# Designing a Minibinder Against an Xcc1710-like Domain-Containing Protein

The target was an Xcc1710-like domain-containing protein from Piscirickettsiaceae, and its binder was a 94-residue minibinder. All structures and binding outcomes described here came from computer prediction, not from measurement.

Target sequence: MKFTEHLNPGVNRIRSYEPNRVRVNQQVISQSCVISQHHLLLDWSVSQLDDLNEQNLSILSDLKPEVLILGTGERQIFPPVTVMQFFIERGISLEVMSNDAACRTYNILTTEDREVVIALIMAPSHD

Starting design, the first baseline: MIKFKKIEKFYTPALKGYIVAYVYEAKDKKGETPYYELNFFKRKKSGNEPPYSVTVMYENPKGEFELIAKLELDKFNEKKREEVLEEFKKQFLR

## 1. E64A/F65N/K70H/Q91M

The first design changed three residues on binder strand 5, E64A/F65N/K70H, and one on helix 1, Q91M. The model predicted that it destabilizes the complex, so the baseline stayed. E64 had paired with target R23, F65 had packed against I14, R15, S16 and R104, K70 had bonded with T4 and T111 and paired with E112, and Q91 had bonded to the backbone of F3. The variant's own contacts could not be placed reliably. Polar N65 was probably a poor replacement for a greasy ring, though the four substitutions were never separated.

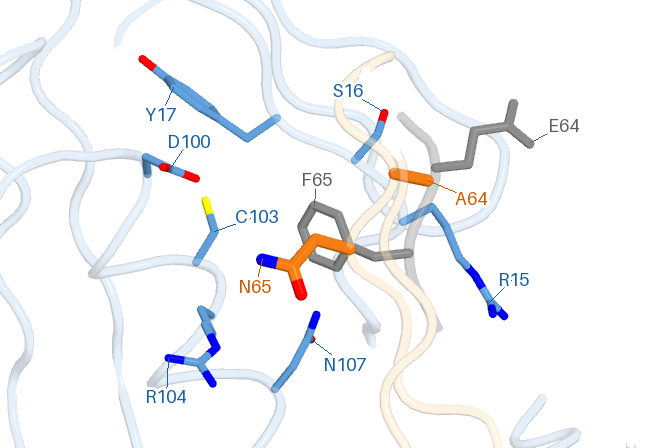
Close-up of F65N and E64A, old side chains gray, new ones orange and target residues blue, including R15, S16 and R104. In every panel, a dashed line is a polar contact in that particular model; the text follows the consensus of the predictions, so the two can differ.

## 2. R43I/E64L/A69D

Next came R43I in a loop, with E64L and A69D on strand 5. The variant was predicted to behave as a badly compromised binder, and the baseline held. R43 had paired with target E112 and E64 with R23, while small A69 had packed on F3. No trustworthy new interface emerged. I43 and L64 cannot form salt bridges, which may have cost binding, but the blame cannot be divided among the three.

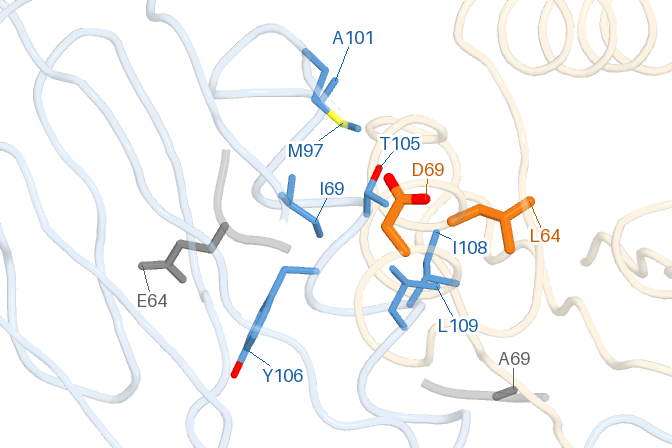
Close-up of A69D and E64L, laid onto the earlier design's pose, with target residues including M97, T105 and L109.

## 3. Y35E/V84L/F92R

This design combined Y35E on strand 3 with V84L and F92R on helix 1. For binding to the target, the set was predicted to be detrimental, and it was dropped. Y35 had made only slight contact with target R104, whereas V84 had packed on M1 and F3, and F92 on F3. The new contacts were too uncertain to read. F92R probably hurt by putting a charge where an aromatic ring had met F3, although the other two changes may have contributed.

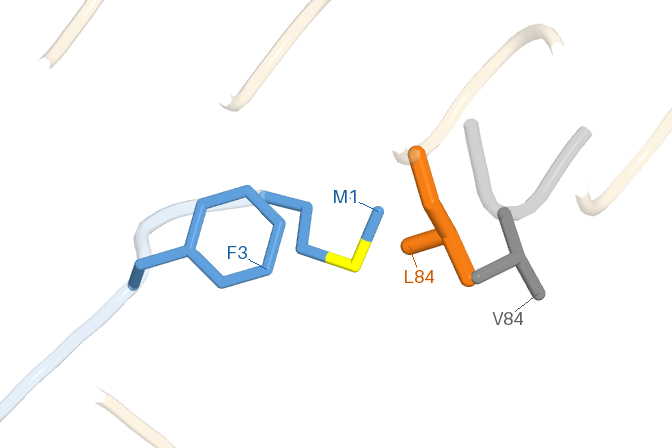
Close-up of V84L beside target residues M1 and F3.

## 4. P13Q/E37L/F41Q/F65L

Four substitutions followed: P13Q in a loop, E37L and F41Q on strand 3, and F65L on strand 5. Predicted engagement with the target likely remained steady, so the baseline was kept. Here the contacts could be read. The backbone of Q13 bonded to target E95, and Q41 bonded to the I108 backbone, T111 and R114. Against that, L37 lost the salt bridge with R104, and L65 kept its backbone pairing with R15 but lost F65's packing. Binder E8 picked up a salt bridge with R104 as E59 lost one. Gains and losses may simply have offset each other.

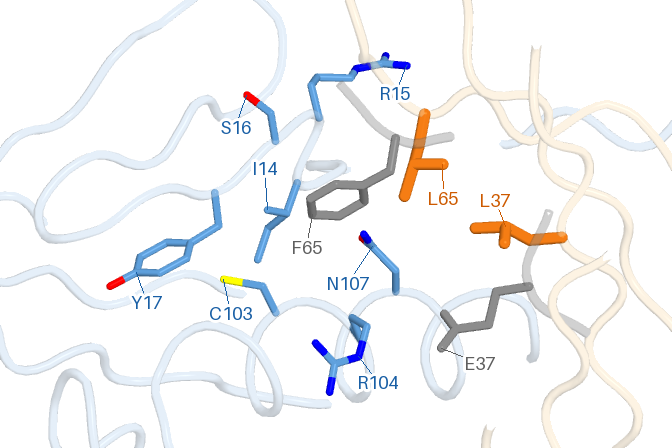
Close-up of F65L and E37L near target residues I14, R15, S16 and R104.

## 5. Y35D

Y35D, on strand 3, was tested alone. The model expected this substitution to destabilize the complex, and the baseline was unchanged. Y35 had only grazed target R104, and D35 had no dependable placement. An acid near an arginine might have been expected to help, so the contacts do not explain the loss.

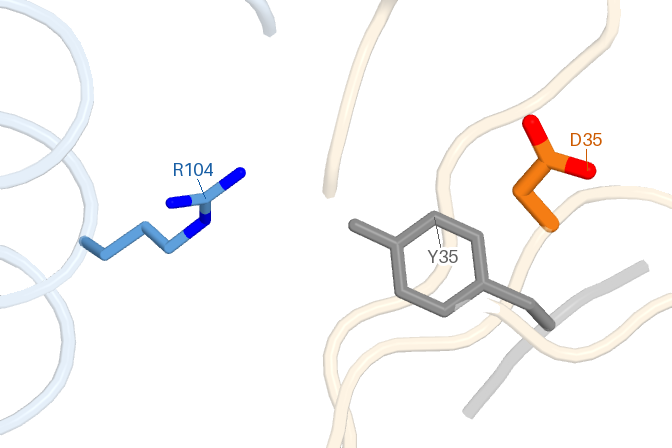
Close-up of Y35D and target residue R104.

## 6. P13K/A14N/L71F/F92Y

This design carried P13K and A14N in a loop, L71F on strand 5 and F92Y on helix 1. It was predicted to behave as a severely compromised binder, and none of it was kept. P13 had lightly touched target E95, A14 had packed on V67 and E95 and bonded to E95 through its backbone, L71 had packed on M1 and F3, and F92 on F3. The replacements could not be placed with confidence. N14 was larger and more polar than the alanine against V67, a plausible problem, but one of four candidates.

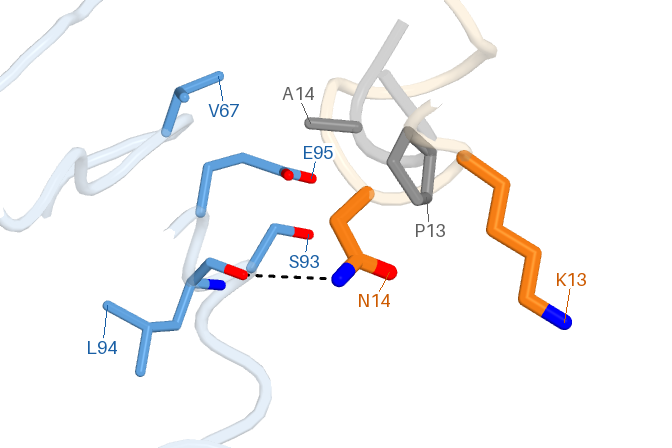
Close-up of A14N and P13K near target residues V67, S93, L94 and E95.

## 7. F65Y/F88H/Q91K

F65Y on strand 5 was joined by F88H and Q91K on helix 1. For binding to the target, the combination was predicted to be detrimental, and the baseline stood. F65 had packed across I14, R15, S16 and R104, F88 had packed on F3, and Q91 had bonded to the F3 backbone. Their successors gave no clear contacts. H88 was probably too polar a partner for F3, but Y65 and K91 cannot be cleared.

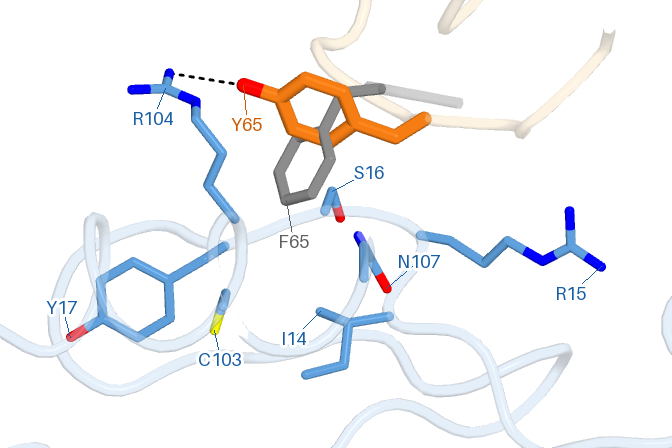
Close-up of F65Y near target residues I14, R15, S16 and R104.

## 8. P13F/K70E/L73Q/F92H

The next set was P13F in a loop, K70E and L73Q on strand 5, and F92H on helix 1. Its engagement with the target was predicted to fade sharply, and it was discarded. K70 had been a busy residue, bonded to T4 and T111 and paired with E112. P13 and L73 had made marginal contacts with E95 and M1, and F92 had packed on F3. No reliable pose showed what replaced them. E70 would face E112 with like charge, a likely cause of harm, though not an isolated one.

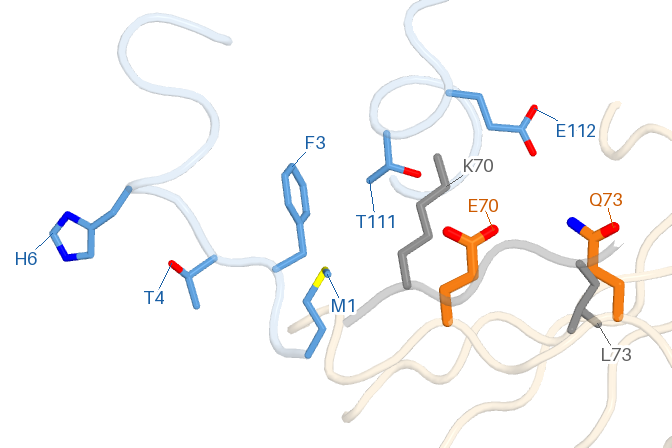
Close-up of K70E and L73Q near target residues F3, T4, T111 and E112.

## 9. P13M/V84K/E87P

P13M in a loop was combined with V84K and E87P on helix 1. The model predicted strong destabilization of the complex, leaving the baseline in place. P13 had brushed E95, V84 had packed on M1 and F3, and E87 had packed on M1, K2 and F3. The new arrangement could not be trusted. Proline tends to disrupt helices, so P87 was a reasonable suspect, alongside the charge that K84 brought to a greasy contact.

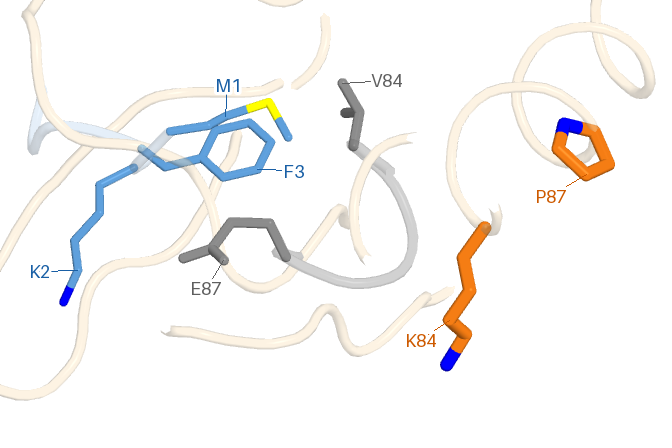
Close-up of E87P and V84K, laid onto the earlier design's pose, near target residues M1, K2 and F3.

## 10. E87P

E87P was then tried by itself. The variant was predicted to behave as a compromised binder, and the baseline remained. E87 had lain along target M1, K2 and F3, and P87 had no dependable contacts. This isolated the substitution as harmful in the model, consistent with proline disturbing the helix. The loss was smaller than in the previous design, where two further changes were present.

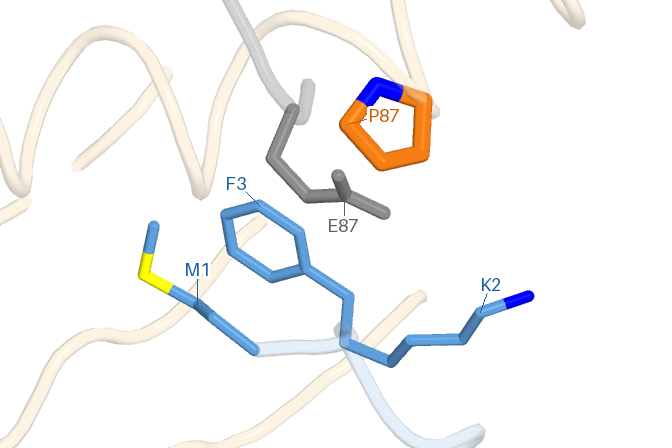
Close-up of E87P, laid onto the earlier design's pose, near target residues M1, K2 and F3.

## 11. S53P/E59S/F65L

This design placed S53P and E59S on strand 4 and F65L on strand 5. For binding to the target, it was predicted to be strongly detrimental, so nothing was carried forward. S53 had sat at the edge of contact with E112, E59 had paired with R104, and F65 had packed on I14, R15, S16 and R104. The variant's interface was unresolved. S59 has no charge to offer R104, which may have mattered, but the three effects were not separated.

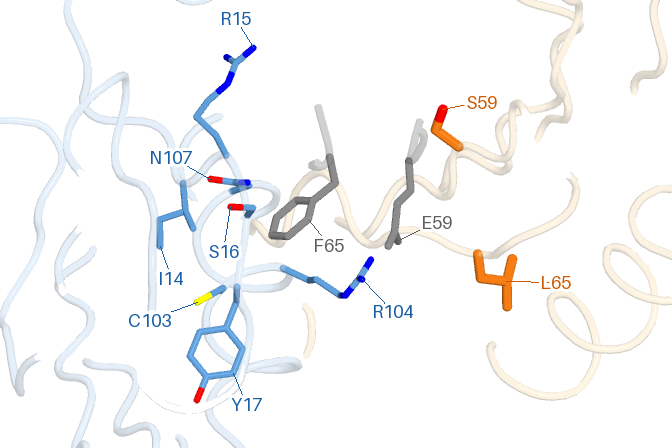
Close-up of F65L and E59S, laid onto the earlier design's pose, near target residues I14, R15 and R104.

## 12. E64Q/E66K/K70M

Three strand 5 residues changed together: E64Q, E66K and K70M. Engagement with the target was predicted to fade heavily, and the baseline survived. E64 had paired with target R23, E66 with R15, and K70 with E112 while also bonding to T4 and T111. The replacements had no believable placement. K66 would set a positive charge near R15, a probable source of repulsion, although M70 also gave up a charge.

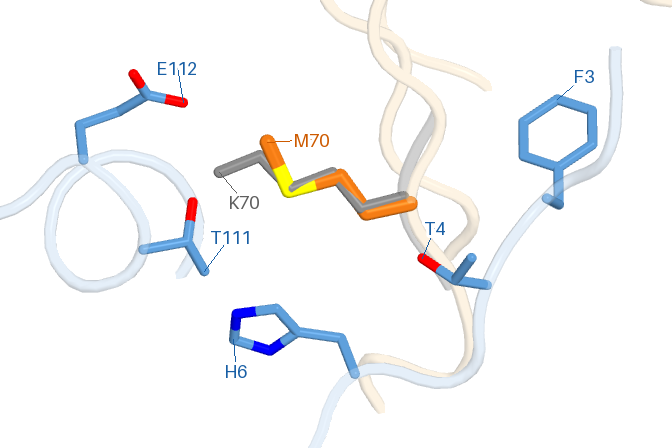
Close-up of K70M, laid onto the earlier design's pose, near target residues T4, H6, T111 and E112.

## 13. F65W

A single strand 5 substitution, F65W, came next. The model predicted that it stabilizes the complex, and W65 joined the baseline. F65 had packed on target I14, R15, S16 and R104. W65 kept all of that, retained the backbone pairing with R15 and added C103. Elsewhere E59 lost its salt bridge with R104. The larger aromatic surface probably outweighed that loss.

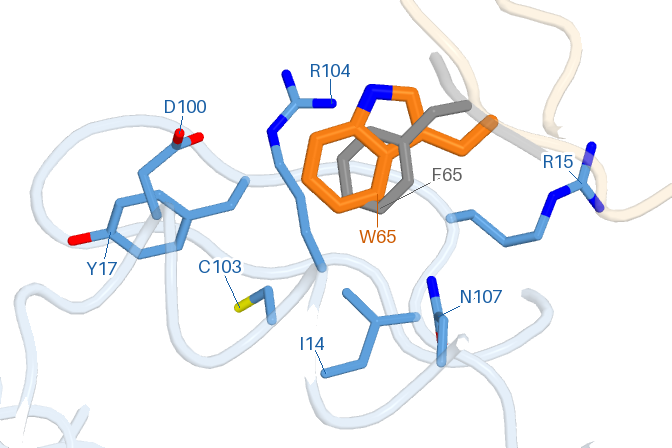
Close-up of F65W near target residues I14, R15, C103 and R104.

## 14. T12I/K42P/S46K/E87Q

Onto that baseline went T12I on strand 1, K42P on strand 3, S46K in a loop and E87Q on helix 1. The variant was predicted to behave as a much improved binder, and all four were carried forward. I12 exchanged a hydrogen bond with target E95 for packing on it. Q87 packed on M1, K2 and F3, and its side chain bonded to the M1 backbone. K46 came close to D113, while residue 42 had no steady contact before or after. The salt bridge from E64 to R23 disappeared. Uncharged Q87 may have suited this site, but the four were not tested apart.

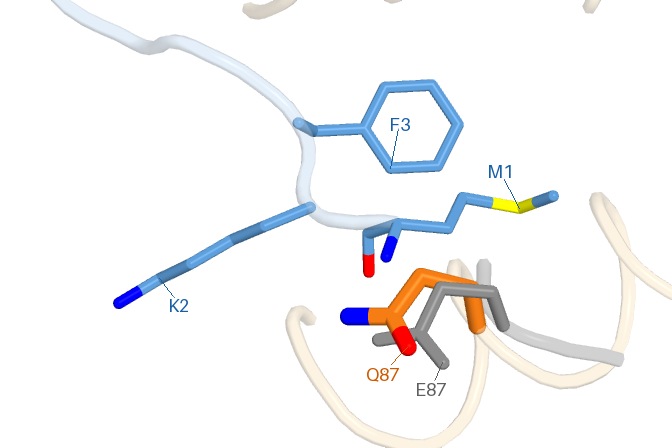
Close-up of E87Q near target residues M1, K2 and F3.

## 15. E59W

E59W, on strand 4, was made alone. For binding to the target, it was predicted to be detrimental, and E59 was retained. In this baseline E59 only skimmed target R104, and W59 found no steady contact. Salt bridges from E8 to R104 and from E64 to R23 appeared, yet did not rescue the design. Losing a negative charge near R104 may have contributed, but the contacts do not fully explain the result.

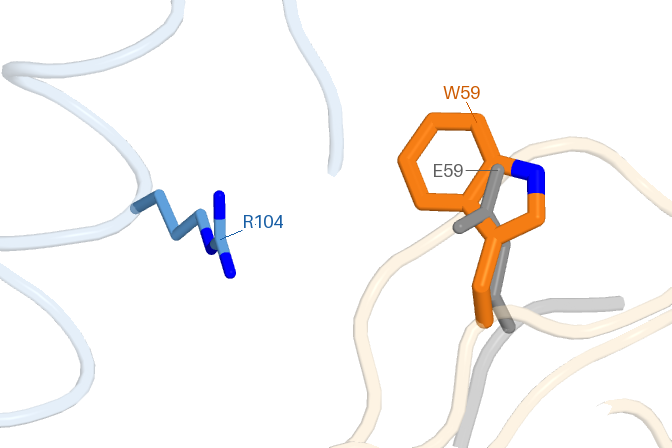
Close-up of E59W and target residue R104.

## 16. P13K

P13K returned, this time alone and on the newer baseline. Its engagement with the target was predicted to intensify, and K13 was kept. P13 had packed on target E95. K13 did so too, while its side chain bonded to the L94 backbone and its own backbone bonded to E95. A positive charge beside acidic E95 probably helped. The earlier failure containing P13K therefore need not be blamed on this residue.

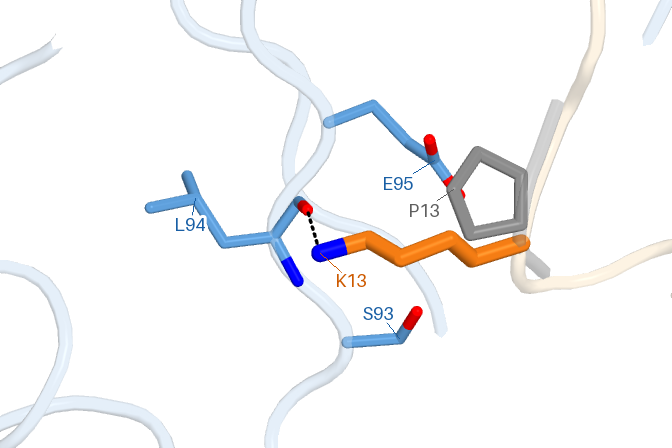
Close-up of P13K near target residues S93, L94 and E95.

## 17. F10L/L71A/K89E

This design joined F10L on strand 1, L71A on strand 5 and K89E on helix 1. The model predicted a more stable complex, and all three entered the baseline. L10 packed on target M97, where F10 had made no steady contact. A71 kept F3 but gave up M1 and K2, and residue 89 touched nothing steadily in either form. W65 regained Y17, while Q87 lost its bond to the M1 backbone. The greasy L10 contact with M97 may have helped, but the credit remains shared.

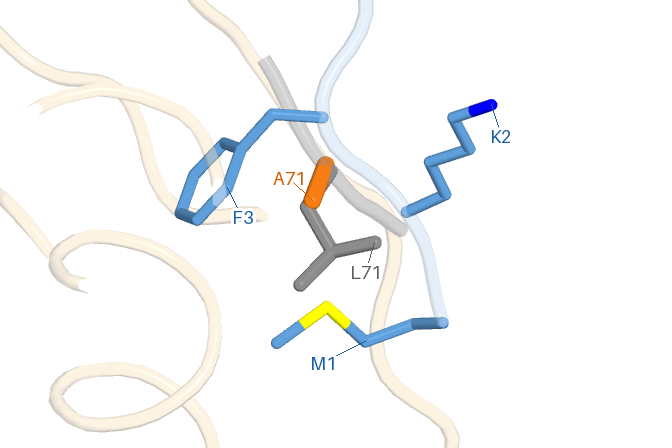
Close-up of L71A near target residues M1, K2 and F3.

## The overall best

The last baseline was the best design overall, with a predicted interface far better than the start. It carried F10L/T12I/P13K/K42P/S46K/W65 in place of F65/L71A/E87Q/K89E.

Final design: MIKFKKIEKLYIKALKGYIVAYVYEAKDKKGETPYYELNFFPRKKKGNEPPYSVTVMYENPKGEWELIAKAELDKFNEKKREEVLEQFEKQFLR

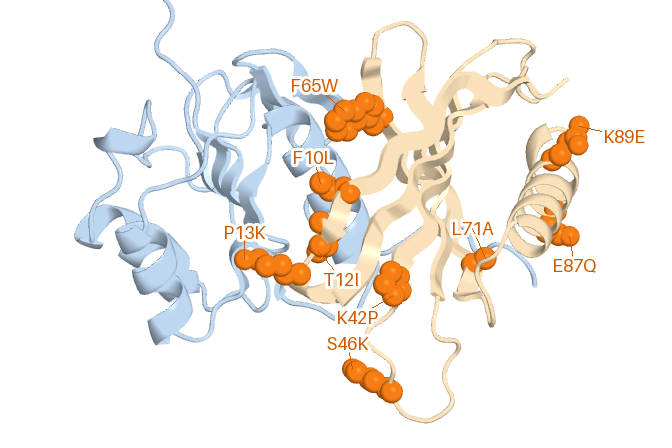
The whole final complex, target pale blue and binder pale orange, with side chains that differ from the start as orange spheres.

## What this target wants from a binder

The predictions favor a large aromatic at position 65, against I14, R15, S16 and R104. W was the only replacement there tested alone, and it helped. Position 13 favors K beside L94 and E95.

Position 70 is best left as K, which reaches T4, T111 and E112; H, E and M all appeared in losing sets. Around F3, the predictions favor keeping V84, F88, Q91 and F92, and small A at 69 and 71, though those lessons come from combined changes. Position 87 tolerates Q within a winning set, while P was harmful alone.

Near R104, E59 is worth keeping, since W there was harmful alone, and so is Y35, since D was too, for reasons the contacts leave open. The E64 pairing with R23 seems dispensable, because the model's largest gain came as it vanished. Above all, the predictions advise against proline in helix 1, and they give reason to be wary of acids facing E112, bases facing R15 and polar groups against F3.